The target is a Mor transcription activator domain-containing protein from Hyphomicrobiales: MSDELRSAELLHLLGQADFVRLAETYGGRRLYVPASSDDTALAKDLGATAAKKLARRYSGSYIRVPLARELRARQYREAGASNGDIAGRLGITETGVDKLFRRMPDKPVKGSRDPRQTDLFSSN

The starting binder is a nanobody of 116 residues: EVQLVESGGGLVQPGRSLTLSCAASGFTISNRVVGWYRQAPGKQRELVAAIMSGKGAAADSVKGRFTISRDNAKNSIYLQMNSLRPEDTALYYCAATEGSYYEFYWGQGTQVTVSS

This is the structural model for those sequences.
């Protein structure tokens, strides 16, 4: 399965916040998804809800977790992050961040989903 | 009102082609992760093809035969299906994400039947 197809499936399964957390924690690695979500390292790292969704879909399987750099960059920019912040989070240069955005046909709007505009962290 | 409406399904002979269309209304599709899923009777719904931030990808079972595309100006998603086989018989759905939420917009589906 391609990284793009895997990323789309994980996004549809988990939503943006939980998928970004998965990619930040496990990106670029093979992840074994245990049949039980209770008291697993996965549940500790991602939360019970995300771990249950992964177990339901991928139980007993390995999945290759995408780095998801483009999705992460889009989401950070929508949350109001600067090029410097995005570069730091992705482990690349600010020039690298500019190149990522230049390759996107539809560029994200900075701050369009800035969490500082809400009283809640609603992604969970 | 948010809607995804699939069209273009039908009965076709093996080896023929179909183009499925999915028209979105009530939201713009340009920044969404979009895909086509299918469900055959007695089987789980499966992802067939998706576009995230690239040119799109298809599942291994249909790779080389099916191509997903998006037209932002028409607010529509397409699935070109070539060299159709009886095992491609299913109800086909388009899907699009709801931003940072896990909710998804789904169509009602269009039936594709491939029989000799």
């Amino acid at each position: 399965m391609s990284d793009e197809l895997r990323s789309a499936e994980l996004l549809h399964l988990l939503g943006q916040a939980d998928f970004v957390r998965l990619a930040e924690t496990y990106g670029g690695r093979r992840l074994y998804v245990p049949a039980s979500s209770d008291d697993t390292a996965l549940a500790k790292d991602l939360g019970a809800t995300a771990a249950k969704k992964l177990a339901r879909r991928y139980s007993g399987s390995y999945i290759r977790v995408p780095l998801a750099r483009e999705l992460r960059a889009r989401q950070y920019r929508e949350a109001g992050a600067s090029n410097g912040d995005i570069a730091g989070r992705l482990g690349i240069t600010e020039t690298g961040v500019d190149k990522l955005f230049r390759r996107m046909p539809d560029k994200p709007v900075k701050g369009s989903r800035d969490p500082r505009q809400t009283d809640l962290f609603s992604s969970n | 009102e948010v809607q995804l409406v699939e069209s273009g399904g039908g009965l076709v002979q093996p080896g023929r082609s179909l183009t499925l269309s999915c028209a979105a209304s009530g939201f713009t599709i340009s920044n969404r992760v979009v895909g086509w899923y299918r469900q055959a009777p007695g089987k789980q719904r499966e992802l067939v093809a998706a576009i995230m931030s690239g040119k799109g990808a298809a599942a291994d079972s249909v790779k080389g035969r099916f191509t997903i595309s998006r037209d932002n100006a028409k607010n529509s998603i397409y699935l070109q299906m070539n060299s159709l086989r009886p095992e491609d018989t299913a109800l086909y759905y388009c899907a699009a994400t709801e931003g940072s939420y896990y909710e998804f917009y789904w169509g009602q589906g269009t039936q594709v039947t491939v029989s000799s």

The site spans the target's helical stretches around E4 to H12 and E70 to E78, and a mostly loop segment from R103 to K107. At the start, binder V33, Y37, L47, T97 and F104 lie against the first stretch, while CDR2, the second binding loop, reaches target E4, E70 and L71. Numbering is sequential along each chain and follows no antibody scheme. All structures here are predictions, and every outcome is computed from their interfaces rather than measured. Each trial starts from the best design so far, called the parent sequence.

Problem 1. What follows from N31R in CDR1 together with I51S in CDR2?

Solution. The pair is computed to be unfavorable and is dropped. Binder N31 and I51 only graze target D106 and E4, respectively, yet the variant cannot be placed reliably on the target. Such faint contacts do not explain the loss.

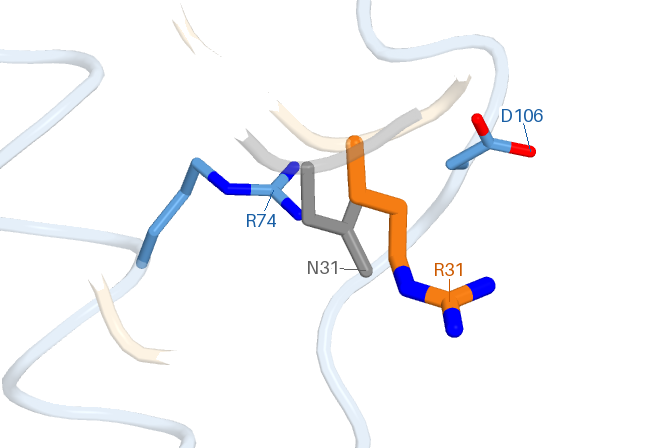
N31R beside target R74 and D106, with the old side chain gray, the new one orange and target residues blue. These views use one predicted model apiece and draw its polar contacts as dashes; the text goes by what most predictions agree on, which may be fewer bonds.

Problem 2. How does CDR2 respond to M52I, S53A and K55R?

Solution. Predicted affinity increases, and all three replacements enter the parent sequence. In a shifted pose, binder I52 rests against target E4 and A8, and position 53 trades a hydrogen bond to target E70 for packing against R74. Where binder K55 only brushed target E4, R55 forms a salt bridge with E70 and lies against P105. Arginine's broad, positive tip plausibly suits both partners, though this trial cannot divide the credit.

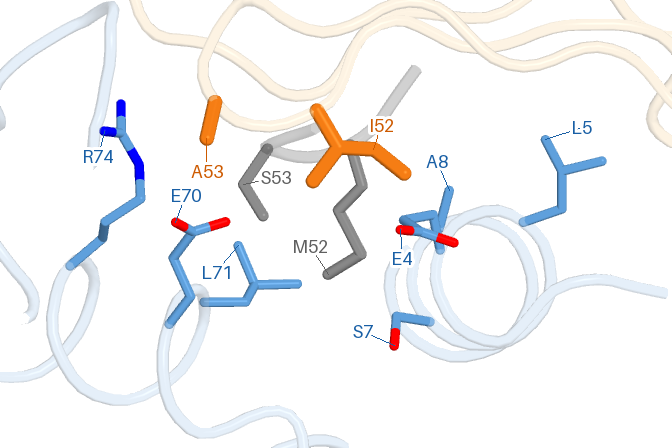
M52I and S53A among target E4, A8, E70, L71 and R74.

Problem 3. What does A58Y do, further along CDR2?

Solution. It is predicted to be helpful and is kept. Both side chains merely skim target L5, but binder A53 gains a backbone-to-backbone hydrogen bond with target D106, so the benefit may be indirect.

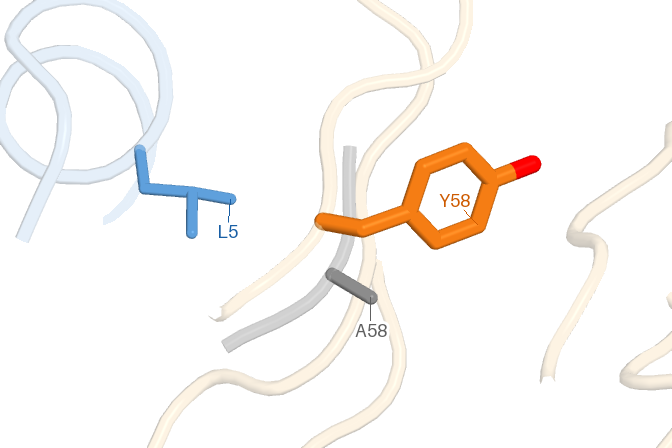
A58Y next to target L5.

Problem 4. What happens with G54S, R55K and Y58A, all in CDR2?

Solution. The predicted loss is large, and the parent sequence stands. Binder R55 had held target E70, P105 and the backbone of R103; in the shifted pose, lysine pairs with target E4 instead. Binder S54 picks up a hydrogen bond to target E70, but binder V33 loses its backbone bond to target H12.

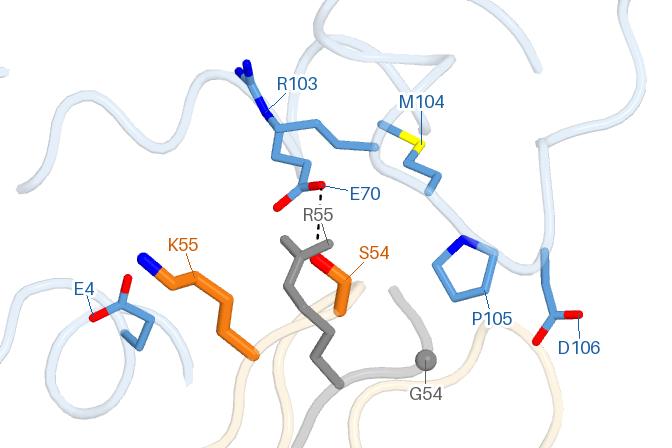
R55K and G54S with target E4, E70 and R103 to D106.

Problem 5. How do V33G and G35S in CDR1 fare alongside R55K?

Solution. They are strongly disfavored by the calculation, which finds no dependable pose. Glycine removes the side chain with which binder V33 covered target A8 and L11, and lysine alters the partner of target E70. Either could matter, as could the serine near target H12.

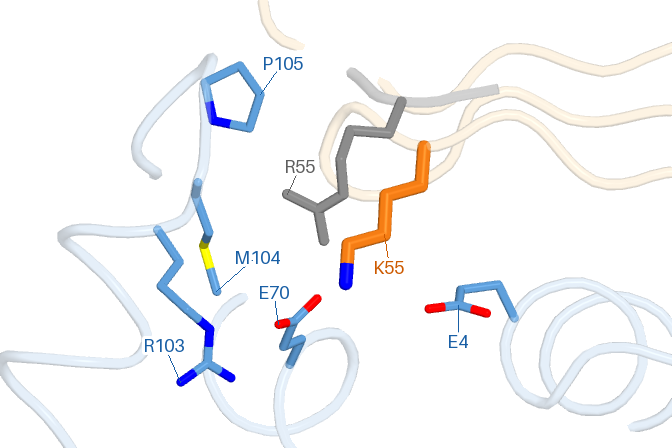
R55K near target E4, E70 and P105.

Problem 6. What comes of pairing R55Y with Y102L in CDR3?

Solution. Predicted affinity decreases sharply, and the binder's placement becomes uncertain. Binder Y102 had no consistent contact, so suspicion falls on removing the arginine that paired with target E70.

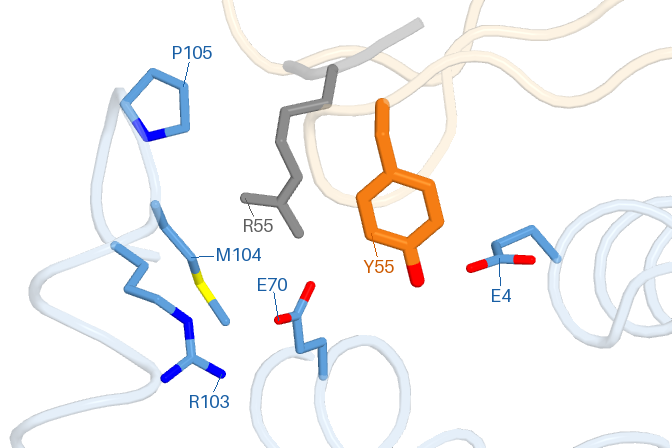
R55Y with target E70 and R103 to P105.

Problem 7. And what does R55Y do alone?

Solution. It is predicted to be very harmful, again leaving no reliable pose. This replacement is therefore enough for a large loss, probably because a neutral ring cannot reproduce the salt bridge to target E70.

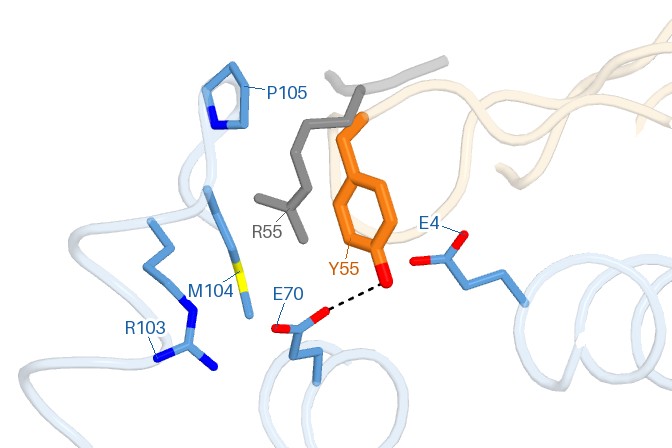
R55Y beside target E4, E70 and P105.

Problem 8. What is the effect of T97S and E103S in CDR3?

Solution. The pair is computed to be highly unfavorable, with no trustworthy pose. Binder T97 had packed against target L11 and H12, and binder E103 had formed a salt bridge with target K53. The serines remove a methyl group and a charge, whose costs cannot be separated here.

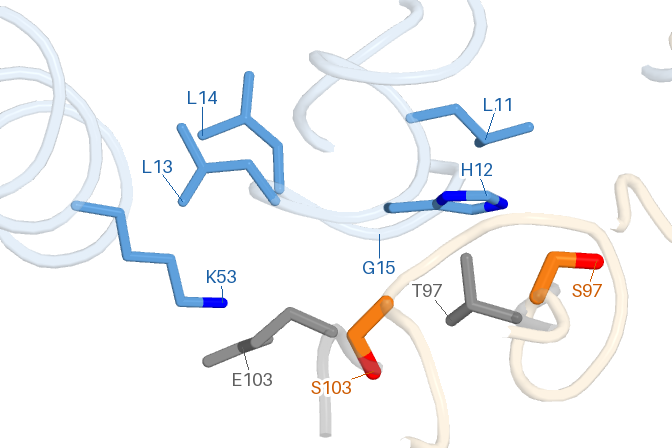
E103S and T97S near target L11, H12 and K53, with the variant overlaid on the earlier pose.

Problem 9. How does R55N fare with E98Y in CDR3?

Solution. There is a large predicted loss, and the pose is unresolved. Removing binder E98 might ease repulsion from target E78, but any relief seems outweighed, perhaps because short, neutral asparagine cannot replace arginine opposite target E70.

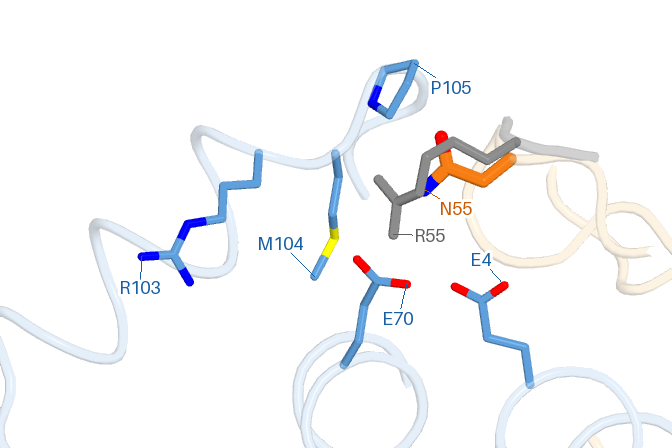
R55N near target E70 and P105, with the variant superimposed on the earlier pose.

Problem 10. What about E103W by itself?

Solution. The calculation strongly disfavors it and cannot settle on a placement. Tryptophan gives up the salt bridge to target K53 and adds considerable bulk, and either change could be responsible.

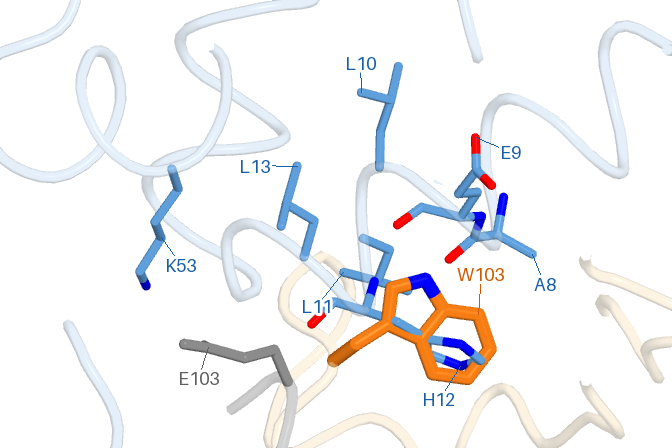
E103W with target A8 to L13 and K53, the variant laid over the earlier pose.

Problem 11. What results from one replacement in each binding loop, I29V, R55K and E103S?

Solution. Predicted affinity decreases greatly. Neither binder K55 nor S103 holds a lasting contact, so the salt bridges to target E70 and K53 disappear. Binder position 29 has no stable partner either way. Keeping a positive charge at 55 does not preserve its contacts in this combination.

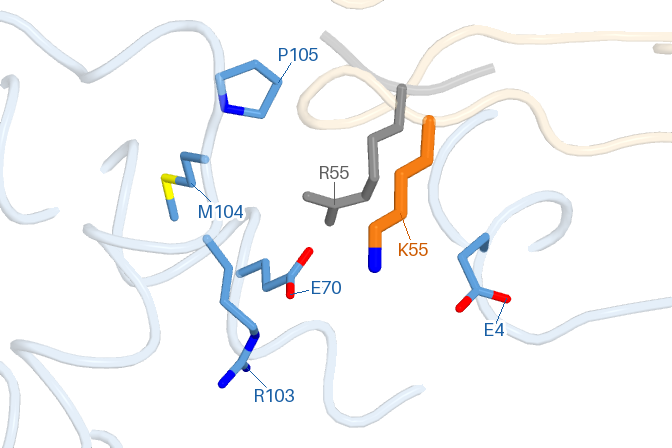
R55K among target E4, E70 and R103 to P105.

Problem 12. What does G54S do on its own?

Solution. It is predicted to be very harmful. Glycine lightly touched target P105 and D106; serine packs against P105, but the pose moves and binder A53 leaves target R74 and M104. The loop may need glycine's small size or backbone freedom.

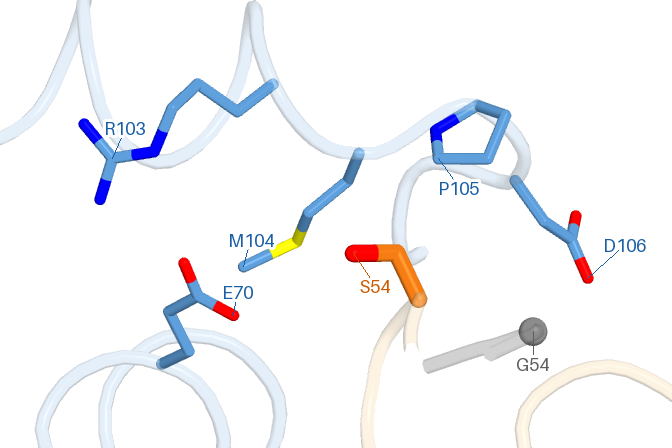
G54S beside target E70, P105 and D106.

Problem 13. How does R55H compare with the parent sequence?

Solution. It brings a large predicted loss. Histidine hydrogen-bonds to target E4 in place of arginine's contacts with E70, R103 and P105, and binder A53 loses its hold on target R74, M104 and D106. A shorter, mostly neutral side chain apparently fails to anchor the loop.

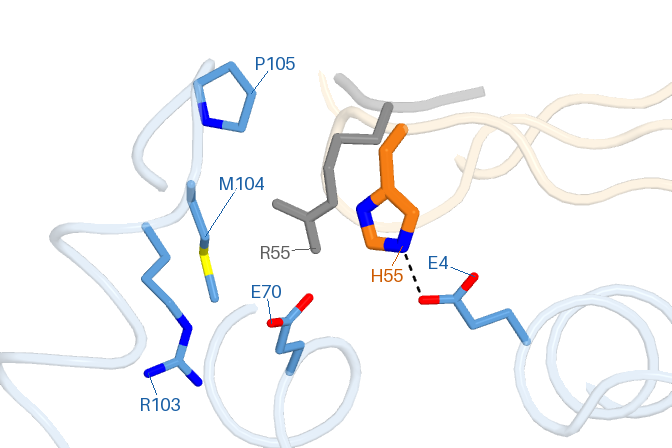
R55H with target E4, E70, R103 and P105.

Problem 14. Where do G54L, E98D and Y102H lead?

Solution. The set is computed to be highly unfavorable, so the parent sequence is still that of trial 3. Binder L54 meets target P105, H102 meets T118, and D98 grazes Q16. However, the pose shifts and binder A53 again leaves target R74 and M104, an echo of G54S that suggests the missing glycine contributes.

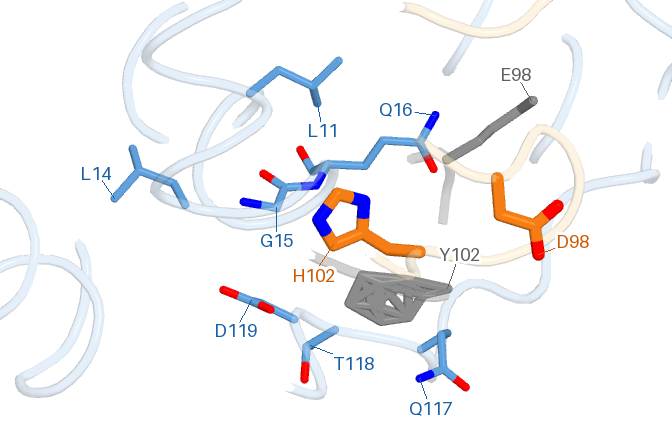
Y102H and E98D near target Q16, Q117 and T118, with the old binder overlaid on the new pose.

Problem 15. What follows from V34N in CDR1 and F104I in CDR3?

Solution. The result is a predicted gain, and both join the parent sequence. Binder F104 had no persistent contact by this stage, whereas I104 packs against target H12; position 34 gives up a faint touch on that histidine. Binder Y102 also gains a hydrogen bond to target E78. The compact isoleucine may seat CDR3 better, although neither replacement is tested alone.

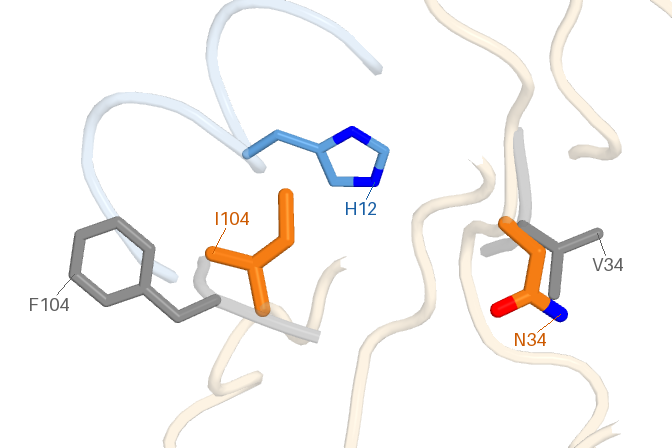
F104I and V34N around target H12, with the old binder superimposed on the new pose.

Problem 16. What happens when A53S restores the starting residue?

Solution. It is predicted to be harmless, with about the same result, and the parent sequence keeps alanine. Serine retains the contacts with target R74, M104 and D106 and adds hydrogen bonds to E70 and R74. These may only repay the cost of taking polar groups out of water.

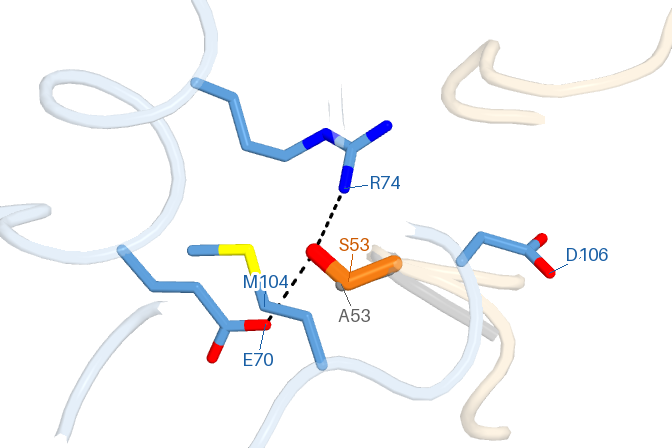
A53S among target E70, R74, M104 and D106.

Problem 17. How do G35N and I104P fare together?

Solution. Predicted affinity decreases, and neither is kept. Proline still packs against target H12, now joined by binder A95 and W106, while N35 makes only glancing contacts. Binder V33, however, loses its backbone hydrogen bond to that histidine, which may matter more than the extra packing.

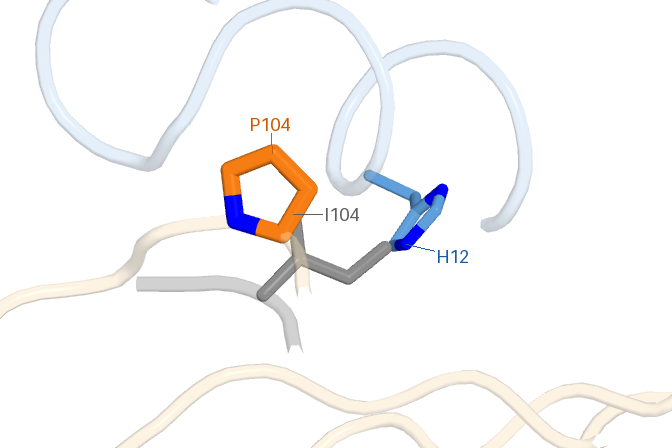
I104P beside target H12.

Problem 18. What is the outcome of R55W, Y102H and I104Y?

Solution. They are disfavored by the calculation and dropped. Binder W55 lies along target R103 to P105 but lacks the salt bridge to E70. Binder Y102 had packed against target L11, Q16 and Q75 and bonded to E78, whereas histidine just brushes G15 and Q16. Binder Y104 reaches target L13 as well as H12, apparently without making up the difference.

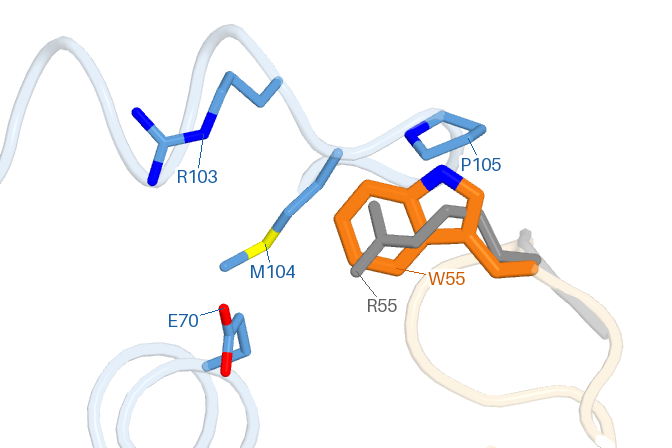
R55W with target E70 and R103 to P105.

The best design overall comes from trial 15 and carries V34N, M52I, S53A, K55R, A58Y and F104I, with a confidently modelled interface and a large predicted gain over the start: EVQLVESGGGLVQPGRSLTLSCAASGFTISNRVNGWYRQAPGKQRELVAAIIAGRGAYADSVKGRFTISRDNAKNSIYLQMNSLRPEDTALYYCAATEGSYYEIYWGQGTQVTVSS

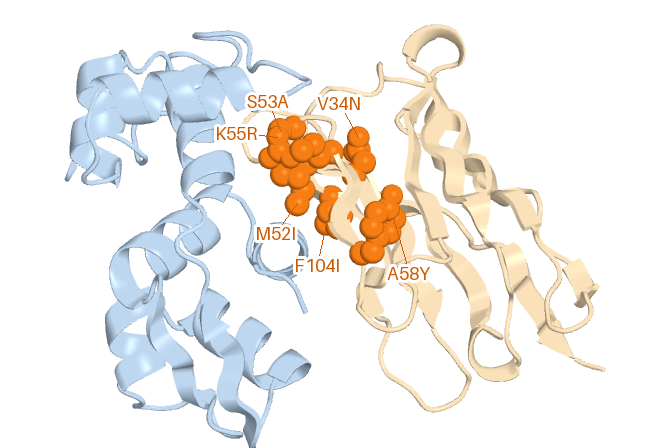
The whole final complex, with the target pale blue, the binder pale orange and side chains that differ from the start as orange spheres.

Against this target, the predictions favor arginine at binder position 55, where it can pair with target E70, bond to the R103 backbone and lie against P105. Beside it they favor glycine at 54 and a small residue, alanine or serine, at 53. Tyrosine is preferred to alanine at 58, though its direct contacts do not show why.

Along the target's first helical stretch, the favored design offers largely nonpolar packing from binder V33, L47, I52 and I104, with hydrogen bonds to target H12 from Y37 and the V33 backbone. Binder Y102 and R32 engage target E78, and framework Q44 and R70 reach target R57 and D106. Glutamate is worth keeping at binder position 103, although its salt bridge is evident only in an earlier parent sequence.

The predictions argue against replacing binder R55, adding a side chain at 54 or putting tryptophan at 103. They tend to favor preserving the hydrogen bonds to target H12 and the seating of CDR2 over collecting new contacts at their expense.